Designing a minibinder for a Flavobacteriaceae aminotransferase domain

The target, an aminotransferase class I/class II large domain-containing protein: MKDDTFVSNCYLLNKNIRKYTISELKKLNCECISSNTNFIYFSLSNYKKHYFKQLENNNIEGVRIYEEQGKWTRITVGKMDEMKKFIKAIE

The starting binder, 90 residues long: MIKELLEKIIDILEKYKISLSVNLKITKVIEKQPGPINFLISSVIGSGQFGQKKRREEYIKSLEKSKEQEEIIKALEEILKLLEDYVKSQ

Here is the predicted structure of the unmutated complex.
């Protein structure tokens, strides 16, 4: 059975992957709201492509949480290779 | 009960479009938890874009084994109340 050490390591690894993902989102003109959770909230206001189309074209599930204006979205941080695939899909 | 609270939270998040403001309040509740608990809760209620859904049962069991169950329940009750109050106001 996996224990508290495994989950603690997942938390720490996720923190580093979250930092990478935020850095890449900022390069794509997406303002990010910082958090210590697995969530990154970011703005599509200055993003230049069609975000949800880019996700669909790359077989990535769309974000289910947004305001009516559609300017904010969220992604749940996964493993490093998954986040690199996500960034490649929207760059 | 931790599982039942999480299932209610997930149900609301999947059925309703929750405002950014309420999402940030929920995030603040999760941030107050110790790192391992933070990871588990945000993984369970997350969108599942990268396989998190298939690990939900395992994560819920980890939360149920925690010695911090009373604190976890209080956090989940706070999250659920934020969501229920928001849904009622719509």
């Amino acid at each position: 059975m996996k224990d508290d050490t495994f989950v603690s390591n997942c938390y720490l690894l996720n923190k580093n992957i979250r930092k990478y993902t935020i850095s890449e989102l900022k390069k794509l003109n997406c303002e990010c709201i910082s958090s210590n959770t697995n969530f990154i909230y970011f703005s599509l206001s200055n993003y230049k492509k069609h975000y949800f189309k880019q996700l669909e074209n790359n077989n990535i599930e769309g974000v289910r949480i947004y305001e009516e204006q559609g300017k904010w979205t969220r992604i749940t941080v996964g493993k490093m290779d998954e986040m690199k695939k996500f960034i490649k899909a929207i760059e | 009960m931790i599982k039942e609270l999480l299932e209610k939270i997930i149900d609301i998040l999947e059925k309703y479009k929750i405002s950014l403001s309420v999402n940030l309040k929920i995030t603040k509740v999760i941030e107050k938890q110790p790192g391992p608990i933070n990871f588990l809760i945000s993984s369970v209620i997350g969108s599942g874009q990268f396989g998190q859904k298939k690990r939900r049962e395992e994560y819920i069991k980890s939360l149920e084994k925690s010695k911090e169950q009373e604190e976890i329940i209080k956090a989940l009750e706070e999250i659920l109340k934020l969501l229920e109050d928001y849904v009622k106001s719509q």

The binder's second helix lies over the target's Tyr41 strand and Ser35–Asn38 loop. Its third helix reaches the target helix bearing Val7 and Tyr11, and the following loop sits near the target's Ile75 and Phe86. None of these binders has been made or assayed, so all structures and binding effects are predictions. Each design mutates the working design, the best binder so far.

Design 1. Problem: Determine whether predicted binding rises after Phe39 to Tyr, Leu40 to Asp and Ser47 to Tyr. Solution: No, it falls sharply, and the variant cannot be placed reliably on the target. Originally, binder Phe39 rests against the target's Cys10, Tyr11, Asn14 and Asn38, Leu40 covers target Val7, and Ser47's backbone hydrogen-bonds to target Thr76. A charge beside valine is plausibly costly, but no mutation can be singled out.

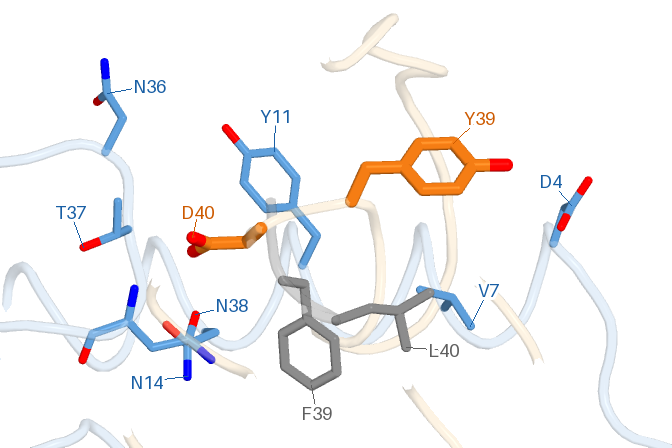
Phe39 to Tyr and Leu40 to Asp, overlaid on the earlier pose near target Val7, Tyr11 and Asn38, with old side chains gray, new ones orange and target residues blue. These views use one predicted model apiece and draw its polar contacts as dashes; some don't hold up in repeat predictions, and the text doesn't count them.

Design 2. Problem: Is my colleague right that Gln49 to Ala weakens predicted binding? Solution: No, binding is expected to be comparable. The loop glutamine leans on target Glu61 and hydrogen-bonds to the backbone of target Thr76, whereas alanine only grazes Glu61. That bond seems dispensable. The starting binder remains the working design.

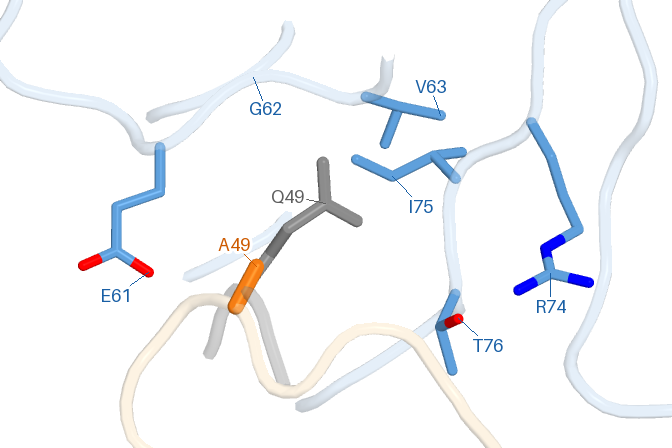
Gln49 to Ala, near target Glu61 and Thr76.

Design 3. Problem: May I ask whether Leu20 to Phe, Leu24 to Val and Gln52 to Met are bad news for binding? Solution: Yes, the prediction is worse. In the second helix, Phe20 keeps the target's Tyr41 and Trp72 but trades Glu67 for Ile33. The shorter Val24 loses target Ile33 and Tyr41, while Met52 settles against target Thr76. The leucines may fit this hydrophobic patch better.

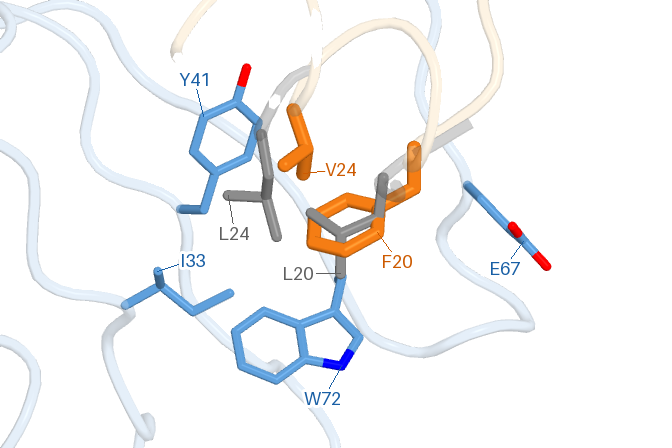
Leu20 to Phe and Leu24 to Val, near target Ile33, Tyr41, Glu67 and Trp72.

Design 4. Problem: How does Asn38 to Phe change affinity? Solution: The model lowers it. The binder's asparagine, in the third helix, hydrogen-bonds to the backbone of target Asn36. Phenylalanine adds contact with target Tyr11 but cannot make that bond, and binder Phe39 loses its backbone bond to target Asn38. Polar pairing apparently matters more here than added surface.

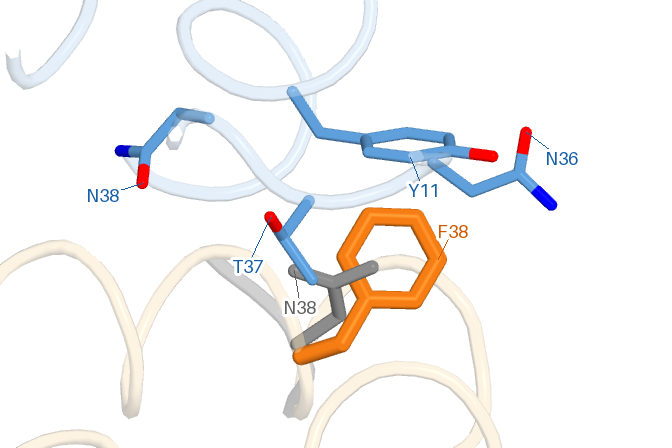
Asn38 to Phe, near target Tyr11, Asn36 and Thr37.

Design 5. Problem: Up, down or flat: how does Asn23 to Gln affect predicted binding? Solution: Up. This second-helix residue keeps its contact and backbone hydrogen bond with target Tyr41, and gains a hydrogen bond to target Arg74. The extra methylene probably brings the amide within reach of the arginine. This becomes the working design.

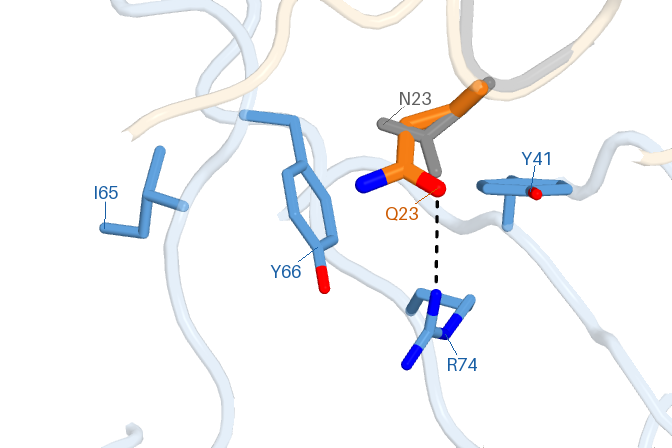
Asn23 to Gln, near target Tyr41 and Arg74.

Design 6. Problem: Is complex formation favoured or disfavoured by Glu58 to Leu? Solution: Disfavoured, by prediction. The fourth-helix glutamate brushes target Phe6, but leucine finds no lasting partner in this design. Binder Gly46 and Gln49 lose hydrogen bonds to target Thr76 as Ser47 gains one, and binder Arg55 loses its close fit with target Lys79. The loss may come from this rearrangement.

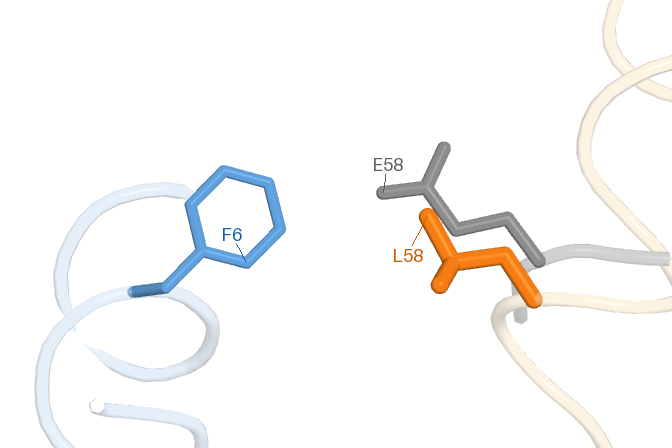
Glu58 to Leu, near target Phe6.

Design 7. Problem: Determine whether predicted binding rises after Lys15 to Asn. Solution: No, it stays flat. Neither side chain at this first-helix position keeps contact with the target, which probably explains the indifference. The working design is unchanged.

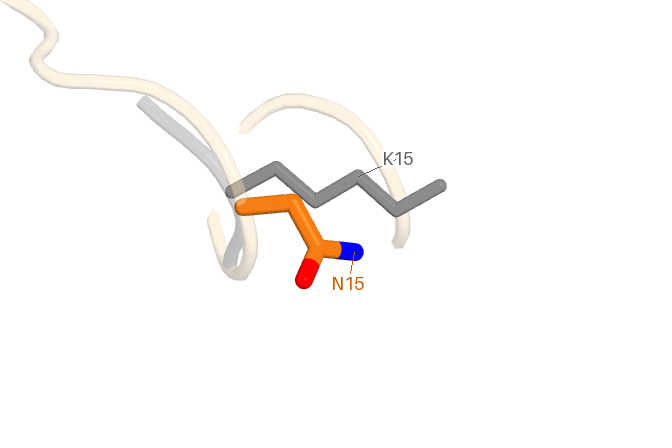
Lys15 to Asn, with no target residue near enough to draw.

Design 8. Problem: My colleague thinks Ser43 to Thr, Ile45 to Tyr and Phe50 to Tyr together weaken binding; do you agree? Solution: Your colleague has the prediction right, and the drop is large. Thr43 still bonds to target Asn38, and Tyr45 still meets target Phe39. Tyr50 keeps the target's Ile60 and Ile75 but loses Glu82 and Phe86, perhaps because a hydroxyl suits this largely nonpolar pocket poorly. Binder Gln23 and Thr27 also lose their hydrogen bonds to target Tyr41, and Gln23 its bond to target Arg74, so the damage is widespread.

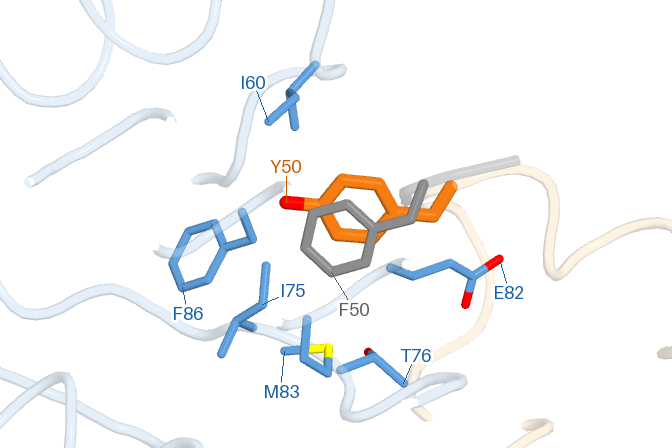
Phe50 to Tyr, near target Ile60, Ile75, Glu82 and Phe86.

Design 9. Problem: Would you mind telling me whether Leu24 to Tyr, Phe39 to Leu and Arg55 to His are bad news for binding? Solution: Yes, very bad news in the model. Tyr24 adds target Ile33 to its Tyr41 contact, but Leu39 no longer reaches target Asn38. His55 gives up arginine's salt bridge to target Glu82 and only skims target Lys79. Either shortened side chain could contribute.

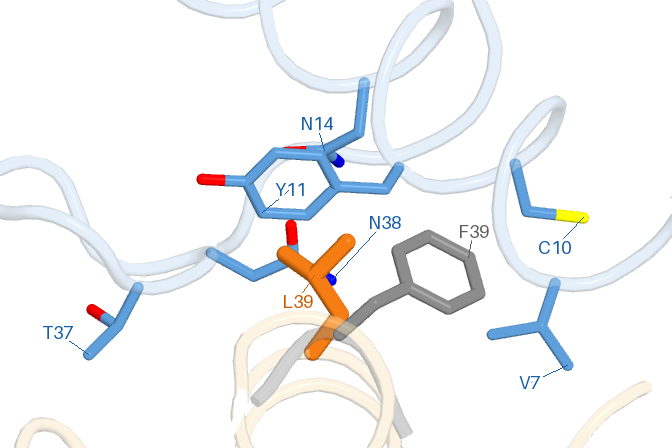
Phe39 to Leu, near target Cys10, Tyr11, Asn14 and Asn38.

Design 10. Problem: How do Leu13 to Val, Glu31 to Ser and Asn38 to Lys change affinity? Solution: They are predicted to lower it greatly. Val13 loses leucine's faint contact with the target's Arg64 and Arg74. Ser31 lacks glutamate's hydrogen bond to the backbone of target Asn36. Lys38 keeps its own bond there but leaves target Thr37. A looser grip on this target loop is a likely cause.

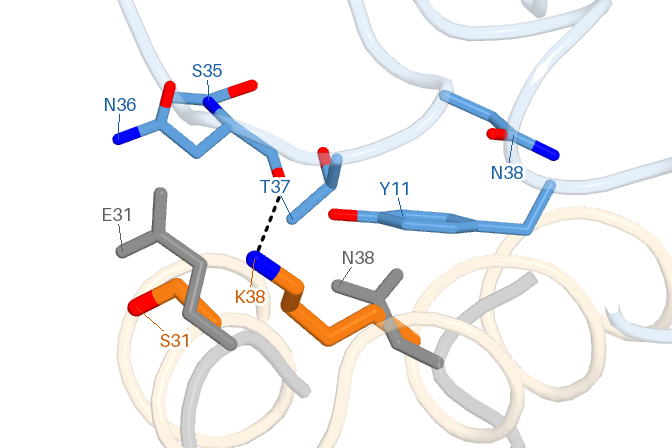
Asn38 to Lys and Glu31 to Ser, near target Ser35, Asn36 and Thr37.

Design 11. Problem: Answer with up, down or flat: what does Arg55 to Lys do to computed binding? Solution: Down. Arginine, in the fourth helix, lies along target Lys79 and forms a salt bridge with target Glu82. Lysine loses both interactions yet stays near the like charge of Lys79, and binder Gln52 loses its bond to the backbone of target Thr76. Positive charge alone seems insufficient without arginine's reach and broad guanidinium group.

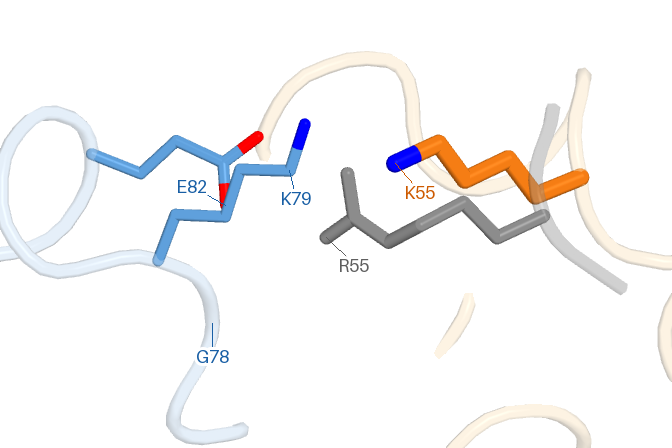
Arg55 to Lys, near target Lys79 and Glu82.

Design 12. Problem: Is complex formation favoured or disfavoured by Ile18 to Glu, Thr27 to Val and Arg55 to Ile? Solution: The model strongly disfavours it. Loop residue 18 stays marginal, near target Tyr66. Valine resembles threonine in shape but has no hydroxyl, so the hydrogen bond to target Tyr41 disappears, as does contact with target Thr37. Ile55 drops away from target Lys79 and Glu82. Both polar losses probably matter.

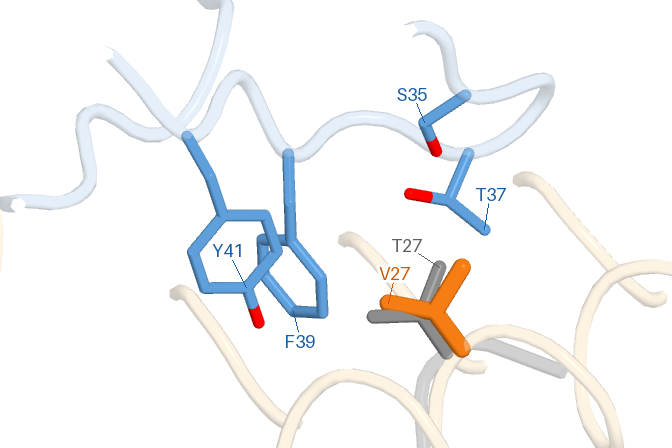
Thr27 to Val, near target Thr37 and Tyr41.

Design 13. Problem: Determine whether predicted binding rises after Ile18 to Met, Ile30 to Met and Glu31 to Pro. Solution: No, it falls steeply. Met18 gains a backbone hydrogen bond to target Arg64, but Met30 loosens isoleucine's fit against the target's Thr37 and Phe39, and Pro31 abandons target Ser35 and Asn36. Proline may also distort the second helix, where binder Thr27 loses its bond to target Tyr41.

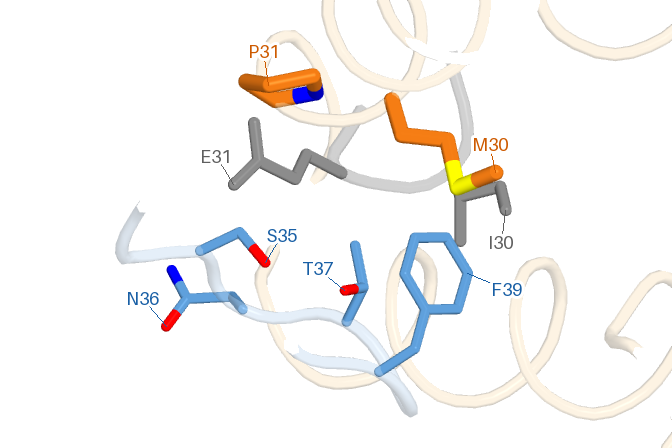
Glu31 to Pro and Ile30 to Met, near target Ser35, Asn36, Thr37 and Phe39.

Design 14. Problem: Is it true, as my colleague suspects, that Thr27 to Ile, Glu31 to Gln and Leu40 to Ile weaken binding? Solution: Yes, the predicted loss is large. Ile27 gains contact with target Phe39 but cannot hydrogen-bond to target Tyr41. Gln31 loses the bond to the backbone of target Asn36, suggesting that glutamate's charge helps. Ile40 still covers target Val7. The individual costs cannot be separated.

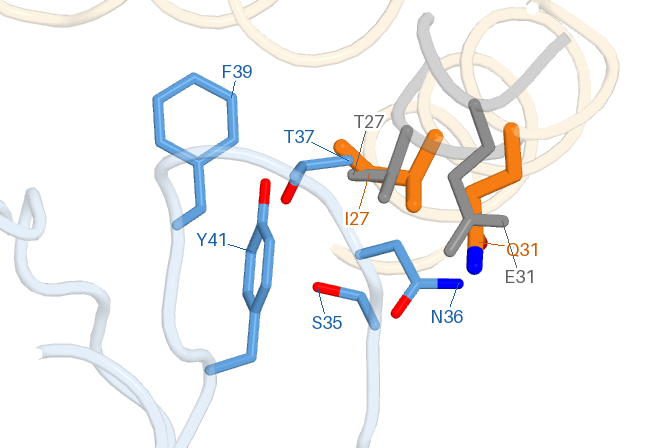
Thr27 to Ile and Glu31 to Gln, near target Asn36, Phe39 and Tyr41.

Design 15. Problem: May I ask whether Leu13 to Glu, Pro36 to Phe and Glu58 to Leu are bad news for binding? Solution: No, they are predicted to be good news. Glu13 turns a glancing contact into a salt bridge with target Arg74. Phe36, in the third helix, keeps target Val7 and exchanges target Ser8 for the aromatic Tyr11. Leu58 now nestles against the target's Asp3, Phe6 and Val7, although binder Leu40 leaves Val7. Leu58 alone fares worse in design 6, so its fit seems to depend on the accompanying mutations. All three enter the working design.

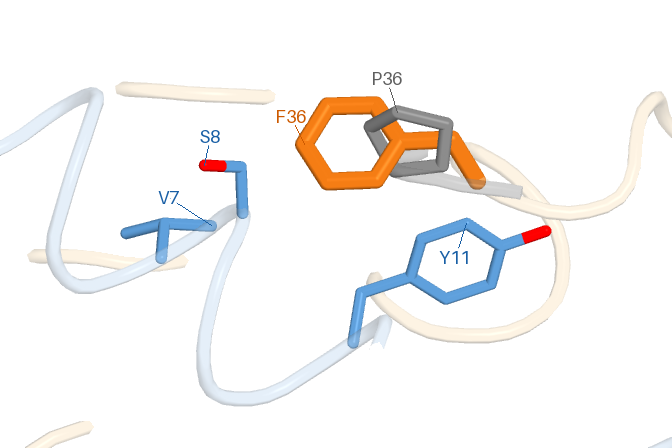
Pro36 to Phe, near target Val7, Ser8 and Tyr11.

Design 16. Problem: How do Glu31 to Val, Phe39 to Tyr and Ile45 to Asn change affinity? Solution: Predicted affinity drops greatly. Val31 cannot hydrogen-bond to target Asn36, and polar Asn45 loses isoleucine's hold on target Phe39. Binder Tyr39 keeps phenylalanine's partners, so its contacts reveal no penalty. Farther away, the salt bridge from binder Glu13 to target Arg74 breaks, suggesting a wider shift.

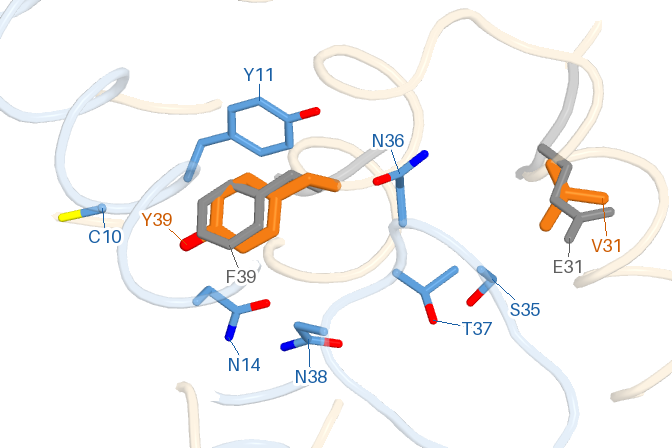
Phe39 to Tyr and Glu31 to Val, near target Tyr11, Asn14, Asn36 and Asn38.

Design 17. Problem: Up, down or flat: how does Gln49 to Tyr affect predicted binding? Solution: Flat. Glutamine's hydrogen bonds to the backbone of target Arg74 and Thr76 give way to ring contacts with target Ile60 and Val63, while contact with target Ile75 persists. As alanine also suggests, this position seems tolerant. The working design keeps glutamine.

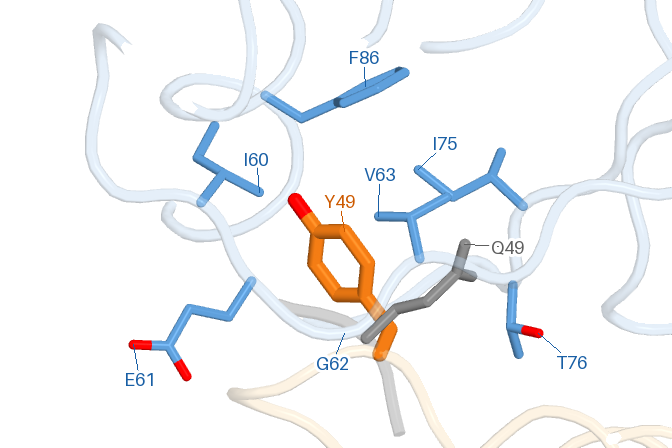
Gln49 to Tyr, near target Ile60, Val63, Ile75 and Thr76.

The best binder is design 15, carrying Leu13 to Glu, Asn23 to Gln, Pro36 to Phe and Glu58 to Leu. It is predicted to bind far better than the start, with a confidently modelled interface.

Its sequence: MIKELLEKIIDIEEKYKISLSVQLKITKVIEKQPGFINFLISSVIGSGQFGQKKRRELYIKSLEKSKEQEEIIKALEEILKLLEDYVKSQ

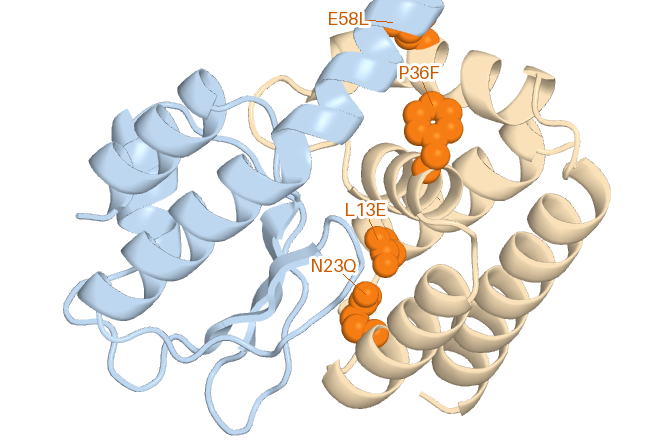
The whole final complex, with the target pale blue, the binder pale orange and side chains that differ from the start as orange spheres.

What does this target want? The clearest predictions, from single mutations, favour binder Gln23 reaching target Arg74, Asn38 bonding to the backbone of target Asn36, and Arg55 pairing with target Glu82. Grouped mutations suggest further polar needs: an acid at binder position 13 for target Arg74, a hydroxyl at 27 for target Tyr41, and glutamate at 31 for target Asn36.

Around these, the predictions favour nonpolar binder side chains, again on grouped evidence: Leu20 and Leu24 around target Tyr41, Ile30 and Ile45 against target Phe39, Phe36 and Phe39 along the target's Tyr11 helix, and Phe50 beside target Ile75 and Phe86. Binder Leu58 fits against target Phe6 only in combination, while positions 15 and 49 tolerate the changes tried. The predictions argue against shortening the binder's Arg55, swapping its hydrogen-bonding groups at 27, 31 and 38 for nonpolar ones, or making its hydrophobic contacts more polar.